Editing a nanobody against ribosomal protein uL23

The target is the bacterial large ribosomal subunit protein uL23.

Target sequence: MDSSYVIKKPLLTEKSTVEMETGRYSFEVDRRASKTDIKEAVEALYGVKVEGVQTQVRKERERRTRFGYVKPSPTKKAIVRLREGDVIELF

Starting nanobody, numbered sequentially along the chain: QVQLVESGGGLVQAGGSLRLSCAASGFTDSINTMAWFRRAPGKEREFVAAIRWSSGSTYYADSVKGRFTISRDHAKNTVSLQMNSLRPEDTAVYYCAAITLTRDSRGRRRYKMYWGQGTRVTVSA

All structures and outcomes here are computed from models of the interface, and none has been measured.

The first step makes the edit T33A in the binder's CDR1, and the result is level with the starting design in the prediction. Threonine rests against target F91, and the smaller alanine does too, which suggests that the hydroxyl and extra methyl contribute little. The starting design remains the baseline, the design on which each edit is made and against which it is judged.

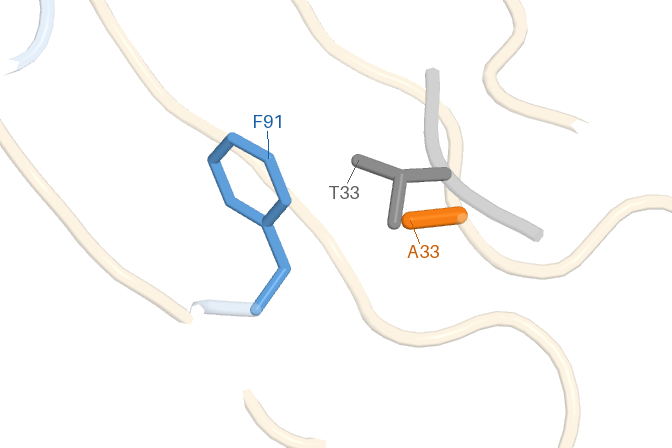
T33A beside target F91, with the old side chain in gray, the new one in orange and the target in blue. The close-ups each come from a single predicted structure, whose polar contacts are dashed; the text follows the consensus of the predictions, so the two can differ.

Y59E, in CDR2, leaves the score about where it was. The tyrosine lies against target F91, whereas glutamate finds no lasting partner, and elsewhere binder R110 gains a hydrogen bond to the backbone of target E21. The ring contact may be worth little, or the new bond may offset its loss. The edit is not kept.

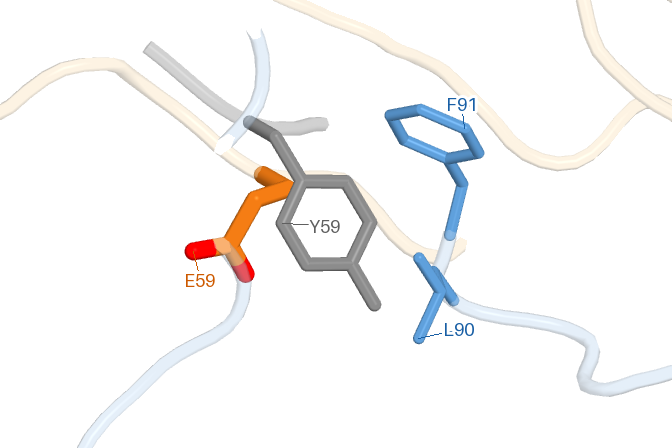
Y59E with target L90 and F91.

With R52L, also in CDR2, the design comes out behind in the prediction. Arginine forms a salt bridge with target E89 and a hydrogen bond to the backbone of target F91. Leucine's side chain can make neither, which may account for the setback, but the model cannot place this variant reliably, so its contacts are unknown. The baseline keeps R52.

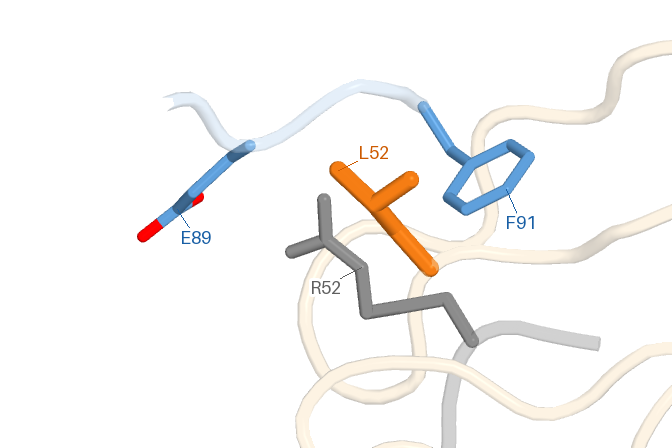
R52L with target E89 and F91.

The next step is I99W in CDR3, which is far superior by the score. Isoleucine touches target F91, while tryptophan lies against T17 and M20 on a target helix. Binder R52 gains packing against target E89 and binder Y59 against target L12, although binder F47 parts from target F91. The broad indole ring probably covers helix surface that isoleucine cannot reach, and a flexible, sulfur-containing methionine is a good partner for an aromatic face. I99W enters the baseline.

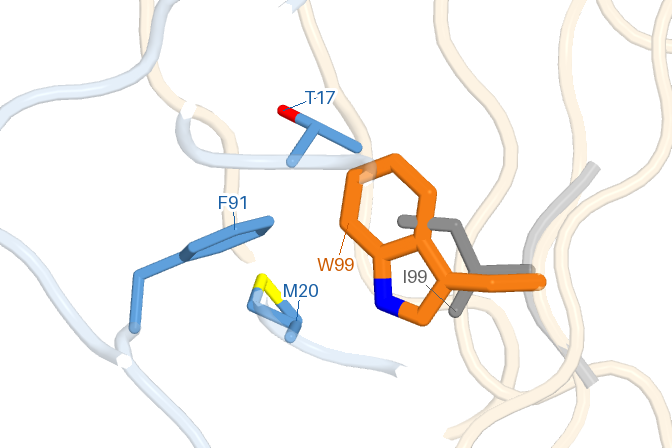
I99W with target T17, M20 and F91.

Pairing W99L with L101V in CDR3 makes the nanobody far less likely to bind, by the model. In the baseline, W99 covers target T17 and M20, and L101 meets target V87. With both side chains made smaller, no dependable arrangement of the complex emerges. Loss of the indole is a plausible cause given the previous step, but the effects of the two edits cannot be separated. Both are dropped.

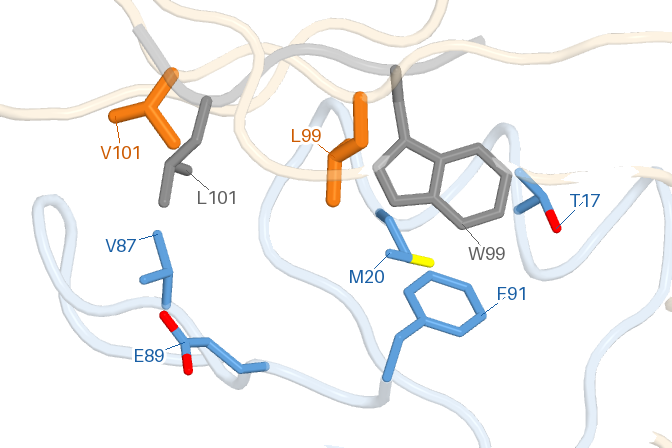
W99L and L101V with target T17, M20, V87, E89 and F91.

M113V, toward the end of CDR3, comes out ahead in the prediction. Methionine contacts target T17, M20 and E21. Valine gives up M20 but retains the other two, along with the hydrogen bond from its own backbone to E21. A lost contact does not itself explain a gain; perhaps the compact, branched side chain fits more easily beside binder W99 and loses less freedom on binding. The baseline now carries I99W and M113V.

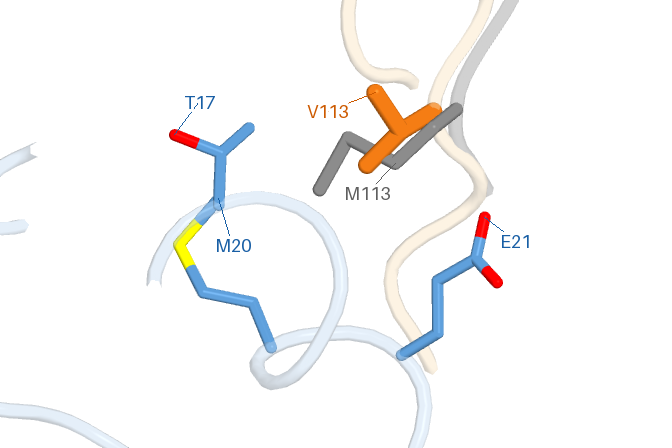
M113V with target T17, M20 and E21.

In CDR1, N32R proves inferior by the score. Asparagine only grazes target E89, and arginine turns that into a salt bridge. Meanwhile binder S57 loses its contact with target F91, and binder Y59 no longer packs against target P10. Making room for the long side chain may shift the neighboring loop, and an added charge pair need not repay such a disturbance. N32 stays.

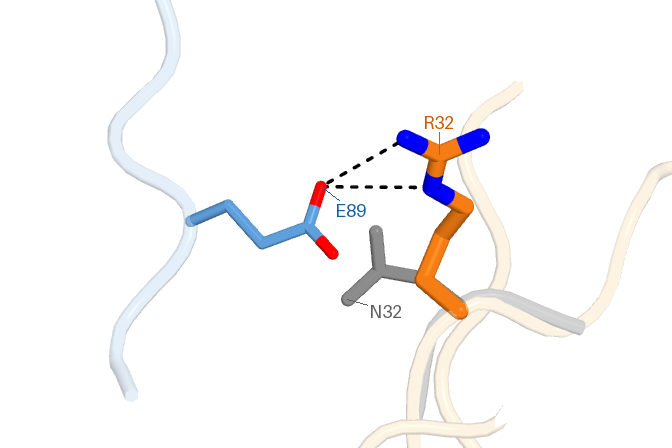
N32R with target E89.

The CDR3 edits W99F and Y111I together fall far behind in the prediction. Phenylalanine still meets target T17 and M20 and adds F91. Isoleucine keeps the tyrosine's contacts with target Y25 and V87, but loses M20 and the hydrogen bond to the I88 backbone. Other contacts rearrange: binder F37 leaves target T13 and E14 and binder S57 leaves target F91, while binder F47 and W115 pick up target F91 and T17, respectively. Shrinking both side chains around target M20 may loosen the fit, though neither edit can be blamed alone. The baseline is unchanged.

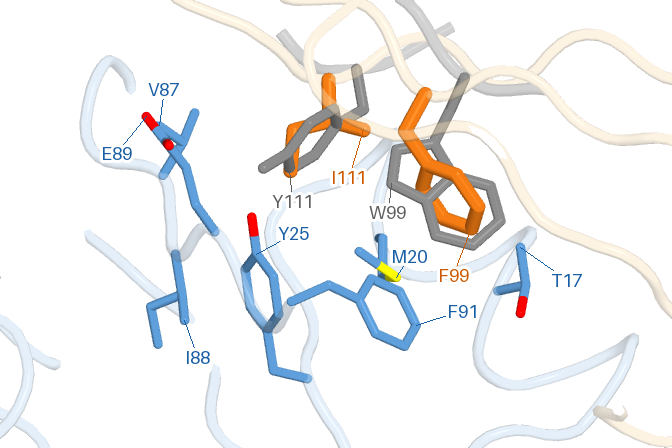
W99F and Y111I with target T17, M20, Y25, V87, I88, E89 and F91.

Y59F makes no appreciable difference to the score. In the current baseline, this CDR2 tyrosine touches target P10, L12 and F91 and donates a hydrogen bond to the P10 backbone. Phenylalanine, lacking the hydroxyl, holds on to L12 and F91 only. The link to P10 therefore appears dispensable, but with nothing gained, Y59 remains.

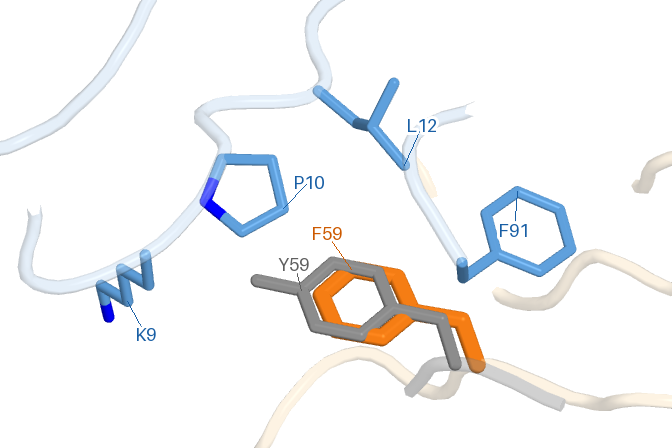
Y59F with target K9, P10, L12 and F91.

The same substitution in CDR3, Y111F, leaves the nanobody about as likely to bind, by the model. The ring still sits against target M20, Y25 and V87, while the hydrogen bond to the target I88 backbone disappears, as does the contact between binder S57 and target F91. Nonpolar packing seems to matter more here than the hydroxyl. The edit is not carried forward.

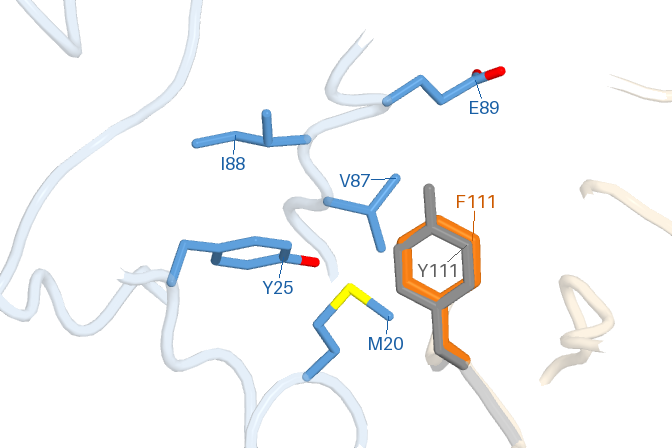
Y111F with target M20, Y25, V87, I88 and E89.

Combining R52G in CDR2 with Y111I in CDR3 gives a design that is superior by the score. Glycine surrenders the arginine's salt bridge to target E89 and its hydrogen bond to the target F91 backbone, and hardly reaches F91 at all. Isoleucine loses the bond to target I88, but this time keeps target M20, Y25 and V87. Binder S55 now bonds to the F91 backbone, binder W99 extends to F91, and binder L101 moves from V87 to E89. The contacts of binder F37 with target E14 and of binder S57 with target F91 are lost.

Glycine may give CDR2 room or flexibility that leucine does not, letting S55 take over part of the arginine's job. Neither edit is tested alone, so the credit belongs to the pair, and the earlier result of Y111I alongside W99F shows how much a partner edit can matter. Both join I99W and M113V in the baseline.

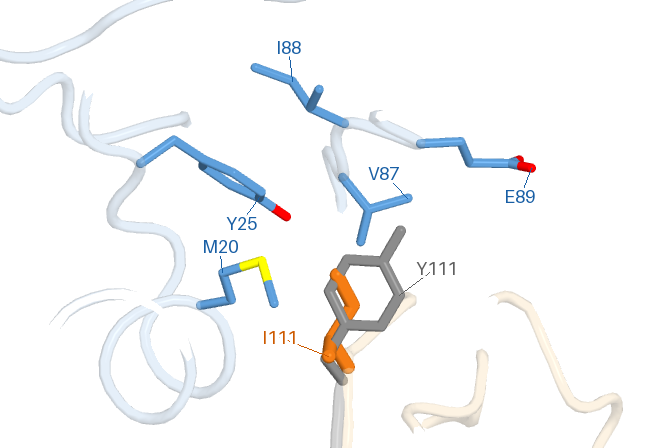
Y111I with target M20, Y25, V87, I88 and E89.

R109L, in CDR3, ties with this baseline in the prediction. Leucine preserves the arginine's contact with target V87 but cannot form its salt bridge with target E89. That charge pair seems to add little, as is common when water competes for both partners. R109 is retained.

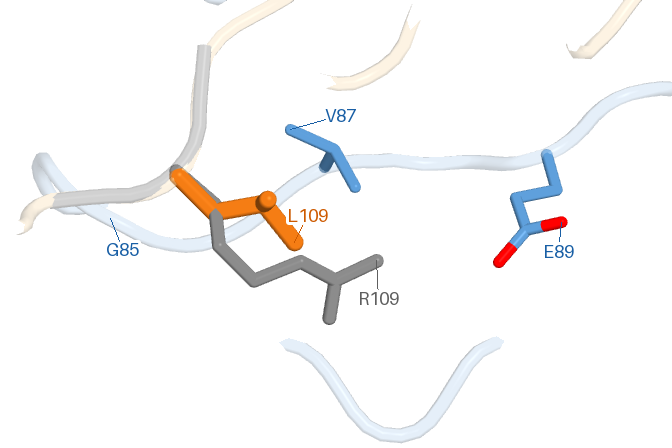
R109L with target G85, V87 and E89.

After Y59K in CDR2 and L101D in CDR3, the nanobody is less likely to bind, by the model. Lysine keeps target F91 but loses the tyrosine's hold on P10 and L12. Aspartate puts a negative charge near target E89, where leucine offered neutral packing. Binder N32 also loses its hydrogen bond to E89, and binder R108 and I111 lose target G85 and Y25, respectively. Repulsion between the two carboxylates is a reasonable explanation, although the lysine may share the cost. Neither edit is kept.

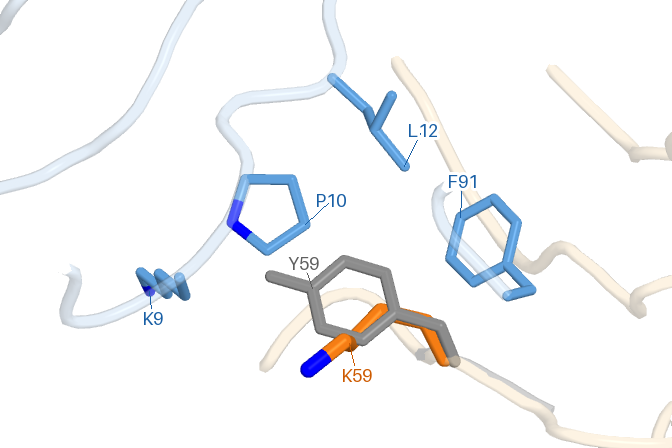
Y59K with target K9, P10, L12 and F91.

The single CDR3 edit V113K is far inferior by the score. Lysine still touches target T17, adds a hydrogen bond to it and preserves the backbone bond to target E21, but it loses valine's packing against E21. Binder F37 also leaves target T13, and binder W99 leaves target F91. A nearby glutamate might seem to invite a positive charge, yet the long, charged side chain apparently disturbs the close fit along the helix. V113 stays.

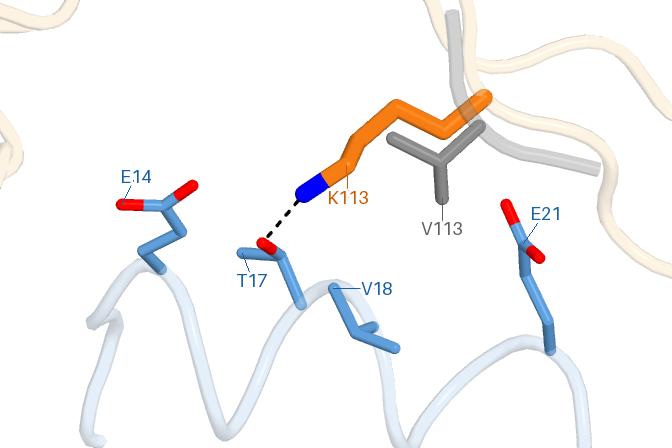
V113K with target E14, T17, V18 and E21.

With Y59L in CDR2, the prediction is essentially unchanged. Like phenylalanine, leucine contacts target L12 and F91 while giving up the packing and hydrogen bond at P10. An aromatic ring does not appear necessary at this position. The baseline keeps its tyrosine.

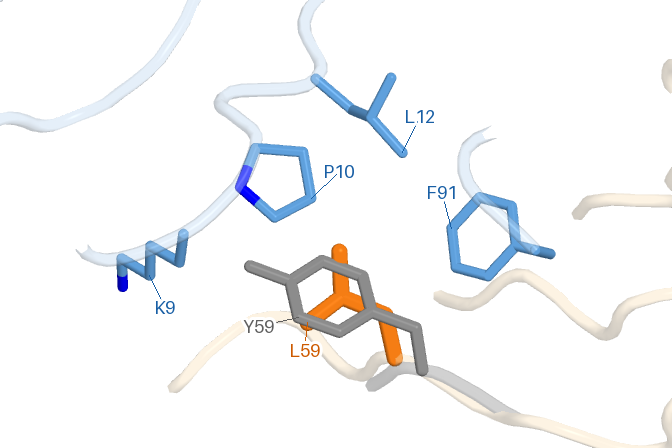
Y59L with target K9, P10, L12 and F91.

W99I and V113M restore two starting CDR3 residues, and the design comes out far behind in the prediction. Where tryptophan spans target T17, M20 and F91, isoleucine merely brushes M20. Methionine matches valine's contacts with target T17 and E21. Binder R45 gains a backbone hydrogen bond to target E14, but binder F37 and Y59 lose packing against target T13 and P10, respectively. The contacts point toward position 99, in line with the large effect of I99W alone, though this step undoes two earlier gains at once. Both reversals are discarded.

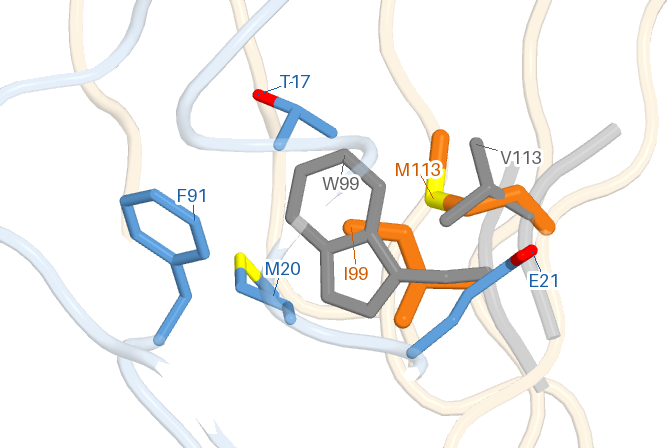
W99I and V113M with target T17, M20, E21 and F91.

T33E in CDR1, made together with Y59M in CDR2, is inferior by the score. Threonine scarcely reaches target F91 in this baseline, while glutamate rests against it and hydrogen bonds to the backbone of target L90 and F91. Methionine keeps target P10, L12 and F91 without the tyrosine's hydrogen bond. Binder L101 gains target V87, and binder R109 bonds to the target G85 backbone. Against that, binder N32, F37 and W99 lose target E89, T17 and F91, respectively. The new bonds may come at the expense of a better fit elsewhere, but the contacts do not settle which edit is responsible. Neither is adopted.

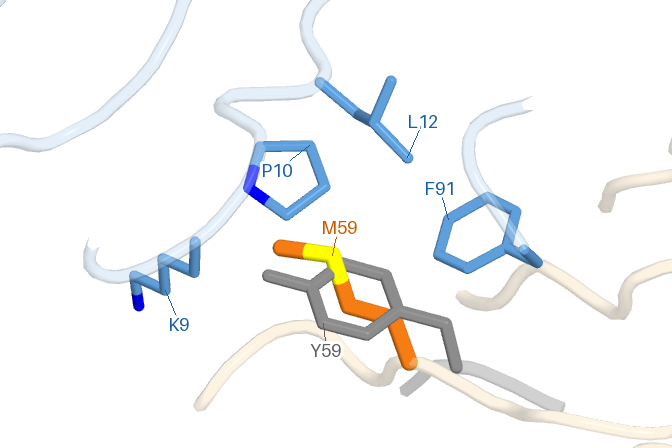
Y59M with target K9, P10, L12 and F91.

S57Y, in CDR2, leaves the design no more or less likely to bind, by the model. Serine sits just within reach of target F91, and tyrosine packs against it. The added contact brings no evident benefit, possibly because other binder residues already cover F91. S57 remains.

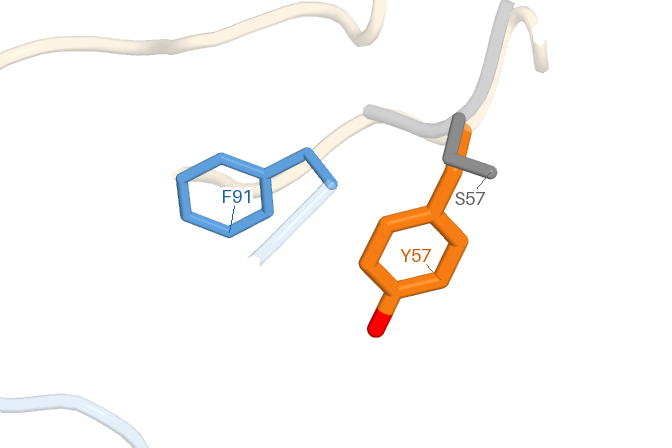
S57Y with target F91.

The best design overall carries R52G, I99W, Y111I and M113V. It comes out far ahead of the starting nanobody in the prediction, and its interface is modelled with confidence.

Final sequence: QVQLVESGGGLVQAGGSLRLSCAASGFTDSINTMAWFRRAPGKEREFVAAIGWSSGSTYYADSVKGRFTISRDHAKNTVSLQMNSLRPEDTAVYYCAAWTLTRDSRGRRRIKVYWGQGTRVTVSA

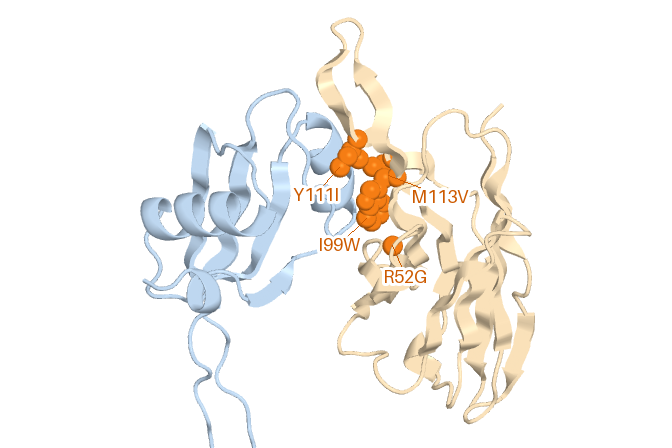
The final complex, with the target in pale blue, the binder in pale orange and the side chains that differ from the start as orange spheres.

Against this target, the predictions favor a CDR3 that lays nonpolar side chains along the helix bearing T17, M20 and E21. The clearest preference is for tryptophan at binder position 99, where it spans target T17, M20 and F91. Position 113 does best with compact valine, whose backbone bonds to target E21. Position 111 suits a hydrophobic group against target M20, Y25 and V87 and does not seem to need a hydroxyl. Isoleucine is favored there in combination with glycine at 52, with binder S55 bonding to the target F91 backbone.

Around this center, the modelled interface uses binder framework residues F37, F47 and W115 for packing, and salt bridges from binder R39 and R45 to target E14, D62 to target K9, R108 to target E84 and K112 to target E21. None of these residues is tested by an edit. Binder positions 57, 59 and 109 tolerate the single edits tried, without gaining from them.

The predictions argue against smaller residues at binder position 99, lysine at 113, arginine at 32 and leucine at 52. More tentatively, since they appear only in paired edits, acidic residues at 33 and at 101, beside target E89, are also disfavored. An extra hydrogen bond or salt bridge does not improve the predicted binding when existing packing is lost along with it.